Interviewer: The target is a STAS domain-containing protein from Paracoccaceae: MPHDCKKFEQPDRMSAGPDDALMTFLRGNEAAHVTISLRHQRKADSQVLQILLTAGKAWKQRGFDFDVTDVDPRMQQDCKLLGLNAETTGWSGLK

The starting binder is a nanobody: DVQLVESGGGLVQPGGSLRLSCAASESIFRGFRMAWYRQGPGEQRELVAVINGRGSTDYADSVKGRFTISRDNAKNMVYLLMSNLRPEDTAVYYCNRINWEPWGQGTQVTVSS

Computed backbone of the complex, before any changes:
Amino acid sequence: MPHDCKKFEQPDRMSAGPDDALMTFLRGNEAAHVTISLRHQRKADSQVLQILLTAGKAWKQRGFDFDVTDVDPRMQQDCKLLGLNAETTGWSGLK
Amino acid sequence: DVQLVESGGGLVQPGGSLRLSCAASESIFRGFRMAWYRQGPGEQRELVAVINGRGSTDYADSVKGRFTISRDNAKNMVYLLMSNLRPEDTAVYYCNRINWEPWGQGTQVTVSS
């Protein structure tokens, strides 16, 4: 039960268009608890962050956990400059 | 700092009741599943009850009908009402967000005549 979370590792680049791996993953898992790893992200990507923030609100509204993990310390600082931290997002990777 | 503080444990007789409380930082509480776990002597920590951010609950078979998990989202509190307690419920009880790694100190529940 607590280990039923679907995990996705975001690539270092987003694909253009509707076939993007992150978007495909999210569409396929709208009724599951989700964790997105940013292990491969070296700097803040505003498009990725907007997708994750929007998806996070939608998942939680439906009663599913949405977490973002494995955020590199340099990217954590970039997120802070954008007003994103663990308090505002609840993301484990920004603590 | 992110905190989890369990309280309300104690010594009770079999058949008794206790209400456990958990104060959690907003960052780990808001919008997330929260759960109670327990760890008996020489045992691994086990899941007891889960409540999601909208209040839907689930329970381990061993406590169904006896324990009730609830949450107060305005206060960032989770509760476990334990009724009809048995000696096998003796354990340290922990509150946590599902898949959050840091643990609080827990609160001891001892059911003994």

Where do they meet?

Designer: The site spans the target's N-terminus, His33, the stretch from Lys60 to Asp67, and residues between Ala86 and Lys95. Numbering runs sequentially along each chain, without an antibody scheme. All structures and binding effects here are computed predictions, not laboratory measurements. Each candidate mutates the incumbent, the best nanobody so far, and is compared with it.

Interviewer: What happens with Phe32Pro, Arg33Leu and Asn52Ser?

Designer: In CDR1, Phe32 rests against target Lys60, Asp65 and Gly90. Arg33 forms salt bridges to target Asp4 and Asp65 and hydrogen bonds to target His33 and the Asp65 backbone. Asn52, in CDR2, hydrogen-bonds to the target's Gly63 backbone. The candidate is predicted to bind worse, with no reliable placement. Losing both a ring and a charge may be responsible.

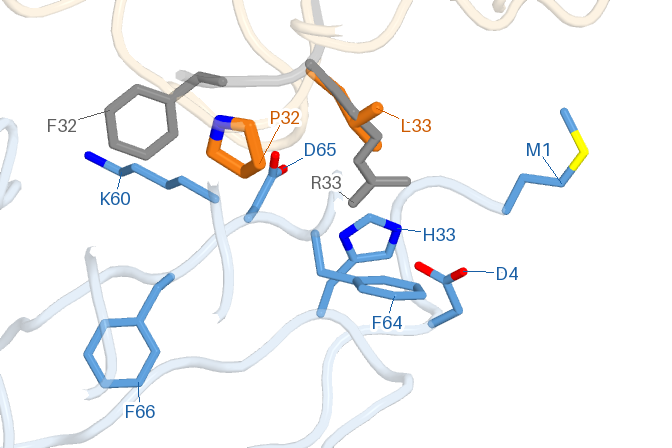
Arg33Leu and Phe32Pro overlaid on the earlier pose near target Asp4, Lys60 and Asp65, with old side chains gray, new ones orange and target residues blue. Each close-up shows one of several predicted models, with close polar atoms joined by dashes; some don't hold up in repeat predictions, and the text doesn't count them.

Interviewer: And Arg33Phe, Asn52Tyr and Asp58Asn?

Designer: These replace the salt-bridging arginine, the partner of target Gly63, and a CDR2 aspartate that grazes target Met1. The set is predicted to be deleterious, and its pose is uncertain. Phenylalanine cannot pair with aspartates, though the other mutations may contribute.

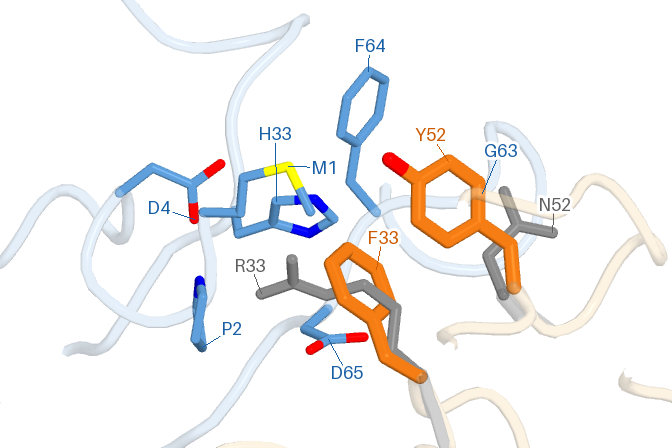
Arg33Phe and Asn52Tyr overlaid on the earlier pose near target Asp4, Gly63 and Asp65.

Interviewer: What about Arg97Leu alone?

Designer: Arg97, in CDR3, makes a salt bridge to target Asp67 and hydrogen bonds to target Ser92 and the Gly90 backbone. Leucine comes out behind in the prediction, without a dependable pose. Its hydrocarbon side chain can supply none of those bonds, which probably explains the loss.

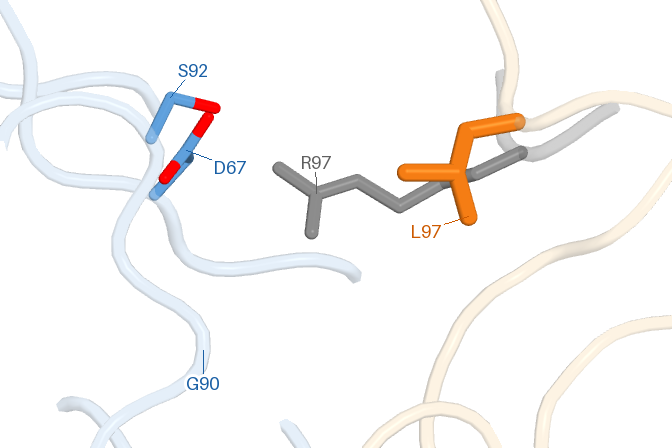
Arg97Leu overlaid on the earlier pose near target Asp67, Gly90 and Ser92.

Interviewer: How do Gly31Trp, Phe32Lys and Asp58Val fare?

Designer: Gly31 brushes target Lys60 and Asp65, Phe32 lies against both, and Asp58 skims target Met1. This candidate is predicted to bind worse and finds no settled position. Tryptophan may crowd the loop, or the new lysine may repel target Lys60.

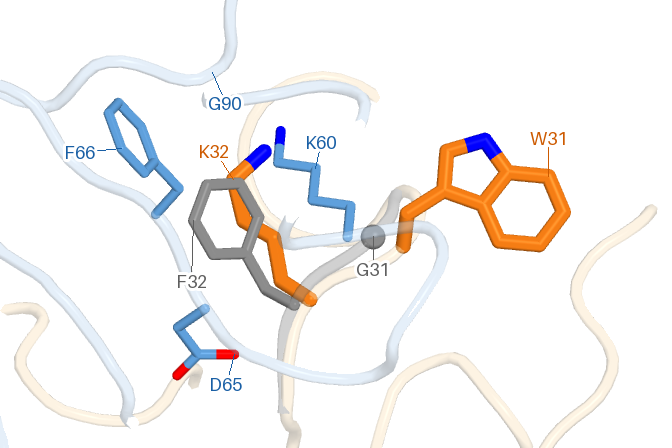
Phe32Lys and Gly31Trp overlaid on the earlier pose near target Lys60 and Asp65.

Interviewer: Suppose the mutations are Gly31Gln, Phe32Gly and Arg54Leu.

Designer: The first two sit by target Lys60 and Asp65, while Arg54 in CDR2 leans on target Gly63. Together they are predicted to be deleterious. No clear pose emerges, perhaps because glycine leaves empty the space the phenyl ring fills.

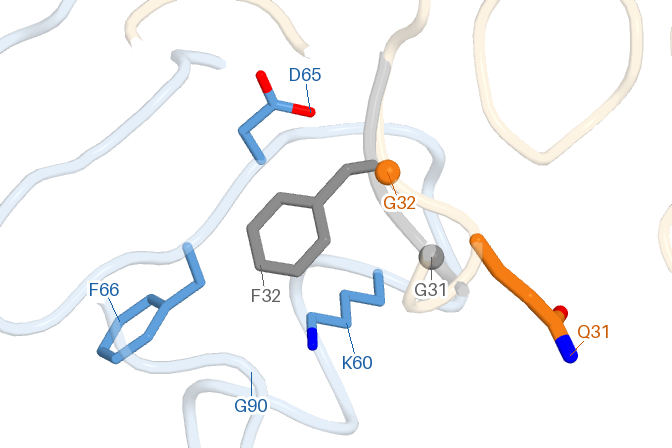
Gly31Gln and Phe32Gly overlaid on the earlier pose near target Lys60, Asp65 and Gly90.

Interviewer: What does Ile98Trp do?

Designer: Ile98, in CDR3, nestles against target Pro2. With tryptophan, the nanobody is predicted to bind worse and cannot be placed reliably. Both residues are hydrophobic, so I suspect the larger ring fits poorly beside the target's N-terminus.

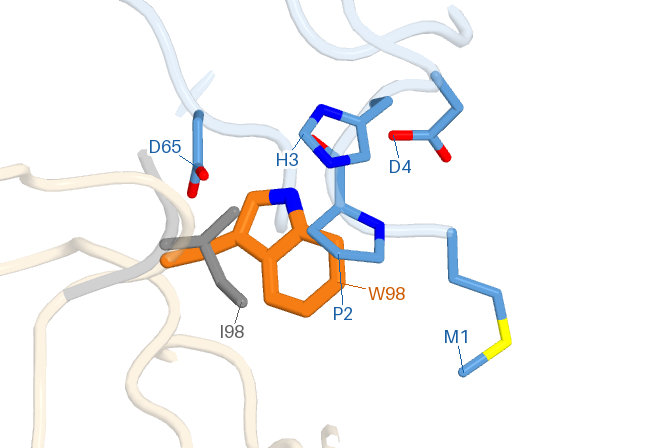
Ile98Trp overlaid on the earlier pose near target Met1, Pro2 and His3.

Interviewer: Take Arg33Gln, Arg54Tyr and Asp58Tyr.

Designer: Arg33 pairs with target Asp4 and Asp65, Arg54 meets target Gly63, and Asp58 is just within reach of target Met1. The combination comes out behind in the prediction, its placement unresolved. Glutamine can hydrogen-bond but lacks the charge for salt bridges. The tyrosines could also interfere.

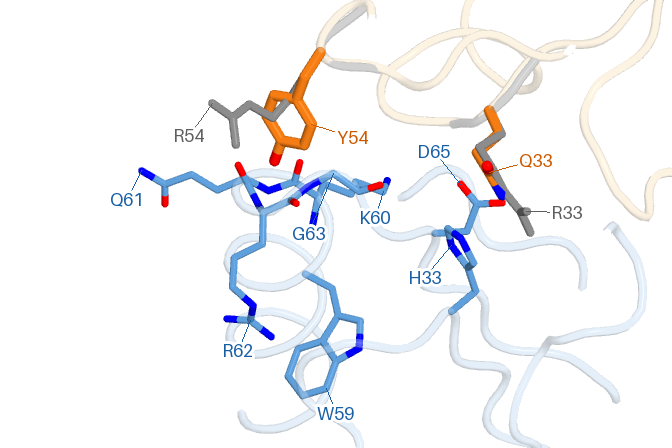
Arg33Gln and Arg54Tyr overlaid on the earlier pose near target His33, Gly63 and Asp65.

Interviewer: And Arg30Asn, Gly31Arg and Arg33Gln?

Designer: Arg30 and Gly31 lightly touch target Lys60, and Arg33 bridges the target's aspartates. Binding is predicted to be worse, with no trustworthy pose. An arginine elsewhere in CDR1 apparently cannot stand in for Arg33, at least in this combination.

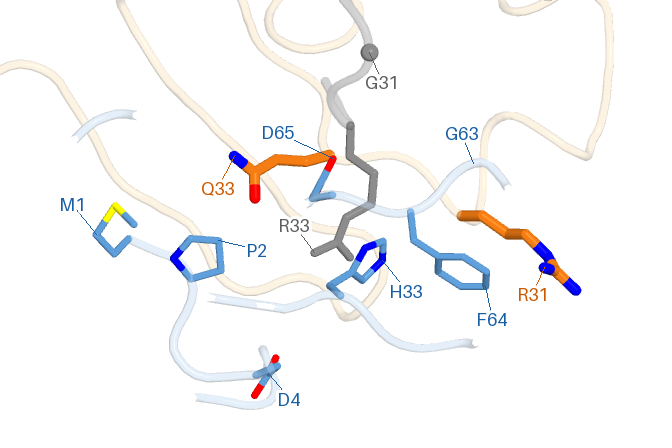
Arg33Gln and Gly31Arg near target Asp4, His33 and Asp65.

Interviewer: What of Arg30Asn, Phe32Ser and Arg33Tyr?

Designer: Arg30 grazes target Lys60, while Phe32 and Arg33 both engage target Asp65. These mutations are predicted to be deleterious, leaving the binding geometry uncertain. Serine offers little packing surface and tyrosine no positive charge, so either might account for it.

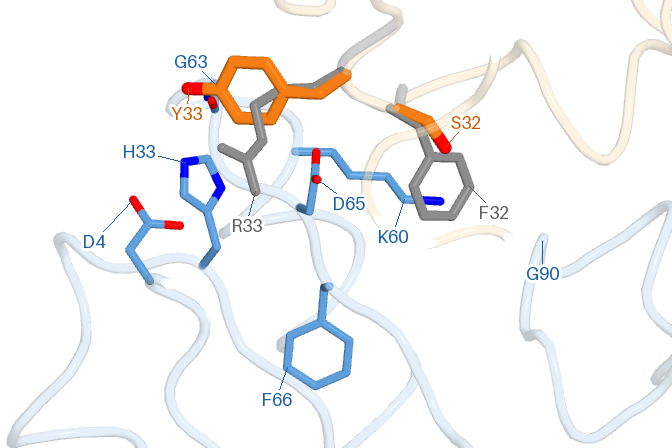
Arg33Tyr and Phe32Ser overlaid on the earlier pose near target Asp4, Lys60 and Asp65.

Interviewer: How about Ser27Val, Gly31Ala and Pro102Thr?

Designer: Ser27, in CDR1, sits against target Glu87. Gly31 brushes target Lys60 and Asp65, and Pro102 in CDR3 skims target Lys95. The candidate comes out behind in the prediction and has no convincing pose. Those modest contacts don't explain it, although replacing glycine and proline may alter loop shape.

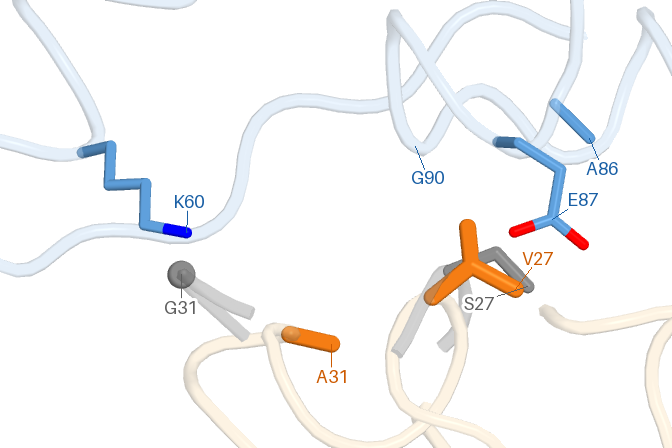
Ser27Val and Gly31Ala near target Lys60 and Glu87.

Interviewer: What happens with Arg54Thr?

Designer: Arg54 lies against target Gly63, with no salt bridge. Threonine is predicted to be beneficial, and this candidate becomes the incumbent. Thr54 meets the same glycine, so the contacts offer no clear reason for the gain.

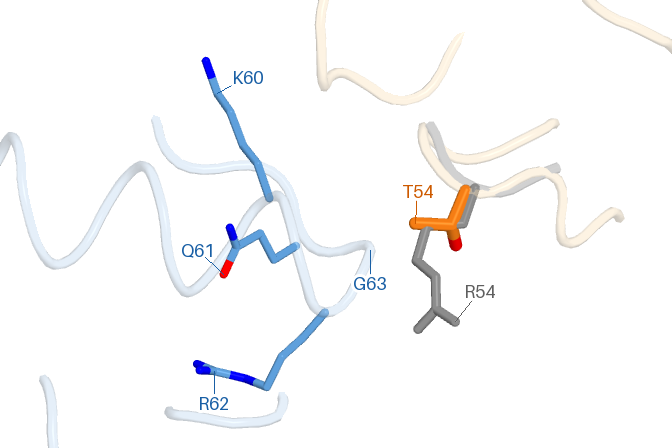
Arg54Thr near target Gln61, Arg62 and Gly63.

Interviewer: On that background, what about Arg33Gln, Ile98Tyr and Trp100Val?

Designer: Arg33 holds target Asp4 and Asp65, Ile98 contacts target Pro2, and Trp100 in CDR3 covers target Ser92 and Lys95. The candidate is predicted to bind far worse, with no stable placement. Losing a charge, enlarging position 98 and shrinking position 100 could each contribute.

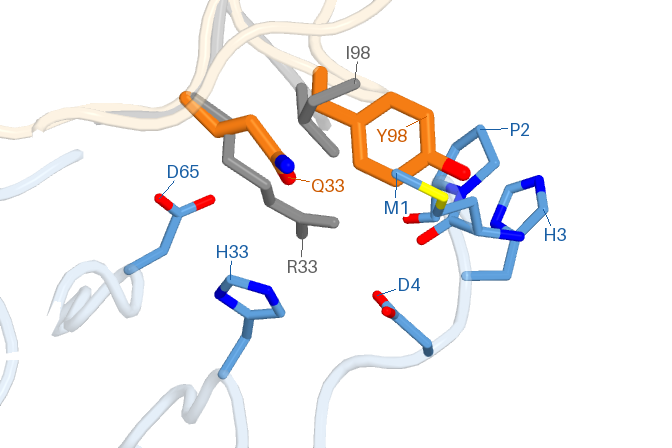
Arg33Gln and Ile98Tyr overlaid on the earlier pose near target Pro2, Asp4 and Asp65.

Interviewer: And Ser27Tyr, Phe32Trp and Glu101Asp?

Designer: In the incumbent, Ser27 touches target Ala86 and Glu87, and Phe32 rests on target Lys60, Asp65, Phe66 and Gly90. Glu101, in CDR3, grazes target Lys95. The trio comes out ahead in the prediction and is carried forward. Tyr27 keeps serine's partners, Trp32 extends its reach to target Asp67, and Asp101 gains a backbone hydrogen bond with target Lys95. Broader aromatic packing and that bond plausibly help, but no mutation can be credited individually.

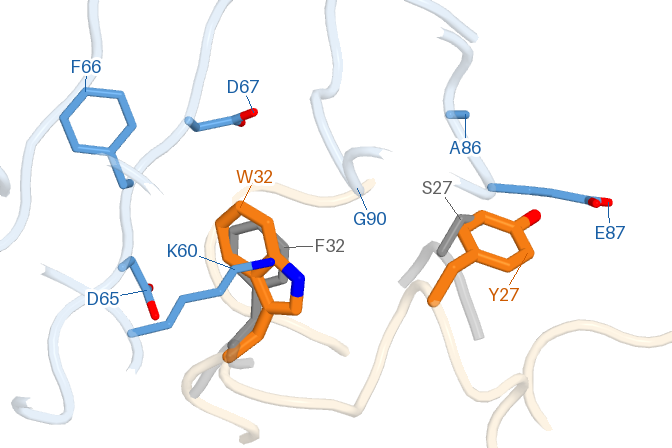
Phe32Trp and Ser27Tyr near target Lys60, Asp67, Ala86 and Glu87.

Interviewer: What does Thr54Lys do?

Designer: Thr54 now makes only glancing contact with target Gln61, Arg62 and Gly63. Lysine is predicted to bind better, giving a new incumbent. It lies along target Gln61 and Gly63 and hydrogen-bonds to the Gln61 backbone. Helix ends often expose carbonyls that suit a lysine amine. Since arginine trails threonine in the earlier prediction, fit probably matters more than charge alone.

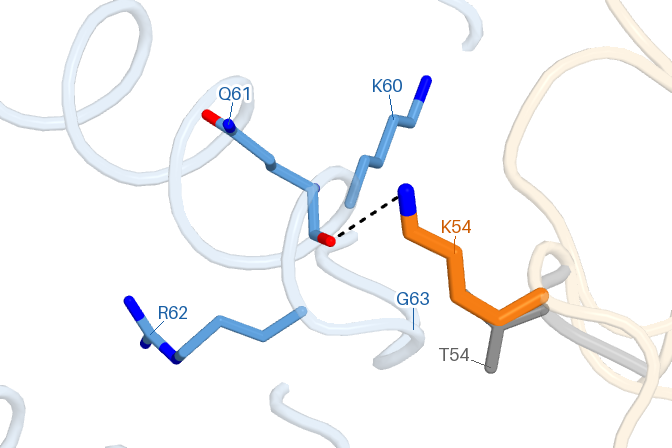
Thr54Lys near target Gln61, Arg62 and Gly63.

Interviewer: How does Pro102Gly compare?

Designer: Pro102 has no persistent contact with the target in this incumbent. The mutation is predicted to be neutral, so proline stays. Gly102 merely brushes target Lys95, suggesting that the position contributes little.

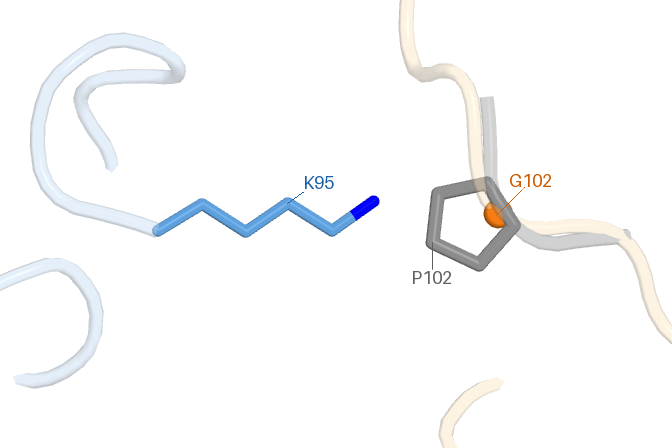
Pro102Gly near target Lys95.

Interviewer: What about Arg33Leu by itself?

Designer: Arg33 still forms salt bridges to target Asp4 and Asp65, lies against target His33 and bonds to the Asp65 backbone. Leucine is predicted to be strongly deleterious, and no reliable pose remains. This isolates position 33. The likely cause is that the target's aspartates lose their positive partner, which fits every other replacement here too.

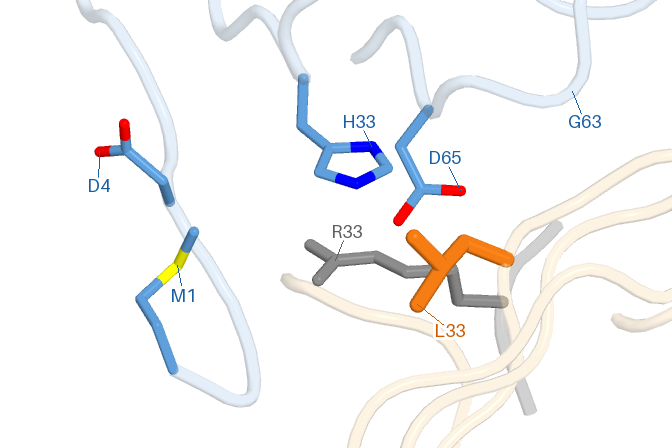
Arg33Leu near target Asp4, His33 and Asp65.

Interviewer: Consider Gly31Ser, Lys54His and Arg97Gly.

Designer: Gly31 skims target Lys60, Phe64 and Asp65. Lys54 bonds to the target's Gln61 backbone, and Arg97 links target Asp67, Gly90 and Ser92. The candidate comes out far behind in the prediction, with its position undetermined. Given Arg97Leu, I suspect the missing arginine, though histidine may also fail to reproduce lysine's bond.

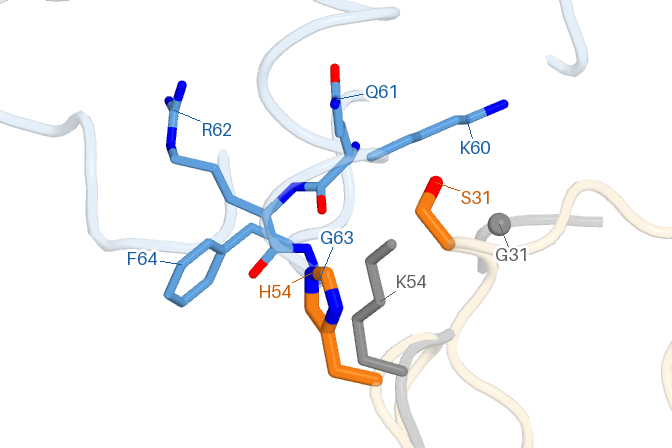
Lys54His and Gly31Ser overlaid on the earlier pose near target Lys60, Gln61 and Gly63.

Interviewer: And Arg97Gln, Ile98Val and Trp100Pro?

Designer: Arg97 pairs with target Asp67, Ile98 now only brushes target Pro2 and Asp65, and Trp100 rests on target Ser92 and Lys95. Binding is predicted to be far worse, without a credible pose. CDR3 loses a charge and a broad ring, and proline may distort it, but these effects cannot be separated.

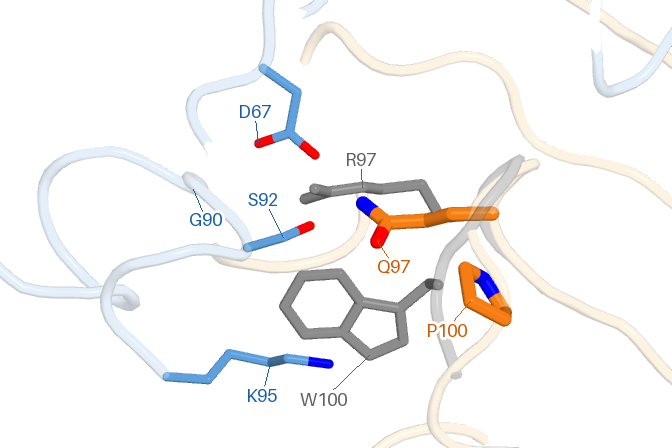
Trp100Pro and Arg97Gln overlaid on the earlier pose near target Asp67, Ser92 and Lys95.

Interviewer: Which design is best overall?

Designer: The incumbent carrying Ser27Tyr, Phe32Trp, Glu101Asp and, by way of threonine, Arg54Lys: DVQLVESGGGLVQPGGSLRLSCAASEYIFRGWRMAWYRQGPGEQRELVAVINGKGSTDYADSVKGRFTISRDNAKNMVYLLMSNLRPEDTAVYYCNRINWDPWGQGTQVTVSS

It is predicted to bind far better than the starting nanobody, with moderate confidence in the interface. In this model, Asp101 forms a salt bridge to target Lys95, Asp58 rests on target Met1, and framework Leu47 contacts target Met1 and Pro2.

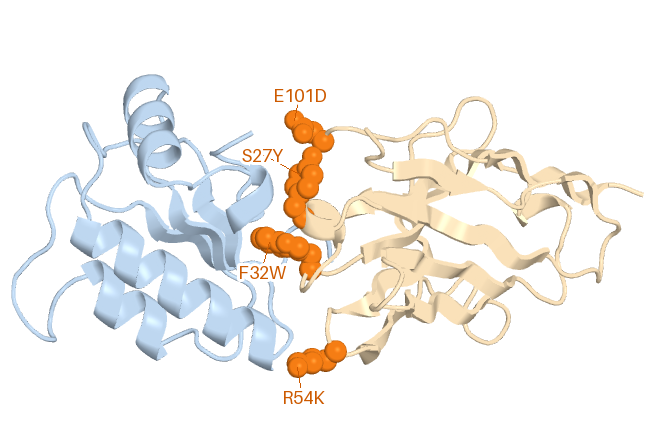
The final complex, with the target pale blue, the binder pale orange and side chains that differ from the start as orange spheres.

Interviewer: So what does this target want from a binder?

Designer: The predictions favor arginine at binder position 33, facing target Asp4 and Asp65, and at 97, facing target Asp67, Gly90 and Ser92. Single mutations support both, as they do lysine at 54 for the target's Gln61 backbone.

Around these, the favored design has aromatics at 27, 32 and 100, Asn52 bonding to the target's Gly63 backbone, and Asp101 opposite target Lys95. Those choices are less certain, because they only change in groups.

The predictions argue against uncharged residues at 33 or 97 and tryptophan in place of Ile98. More tentatively, they discourage replacing Gly31 or giving up the rings at 32 and 100.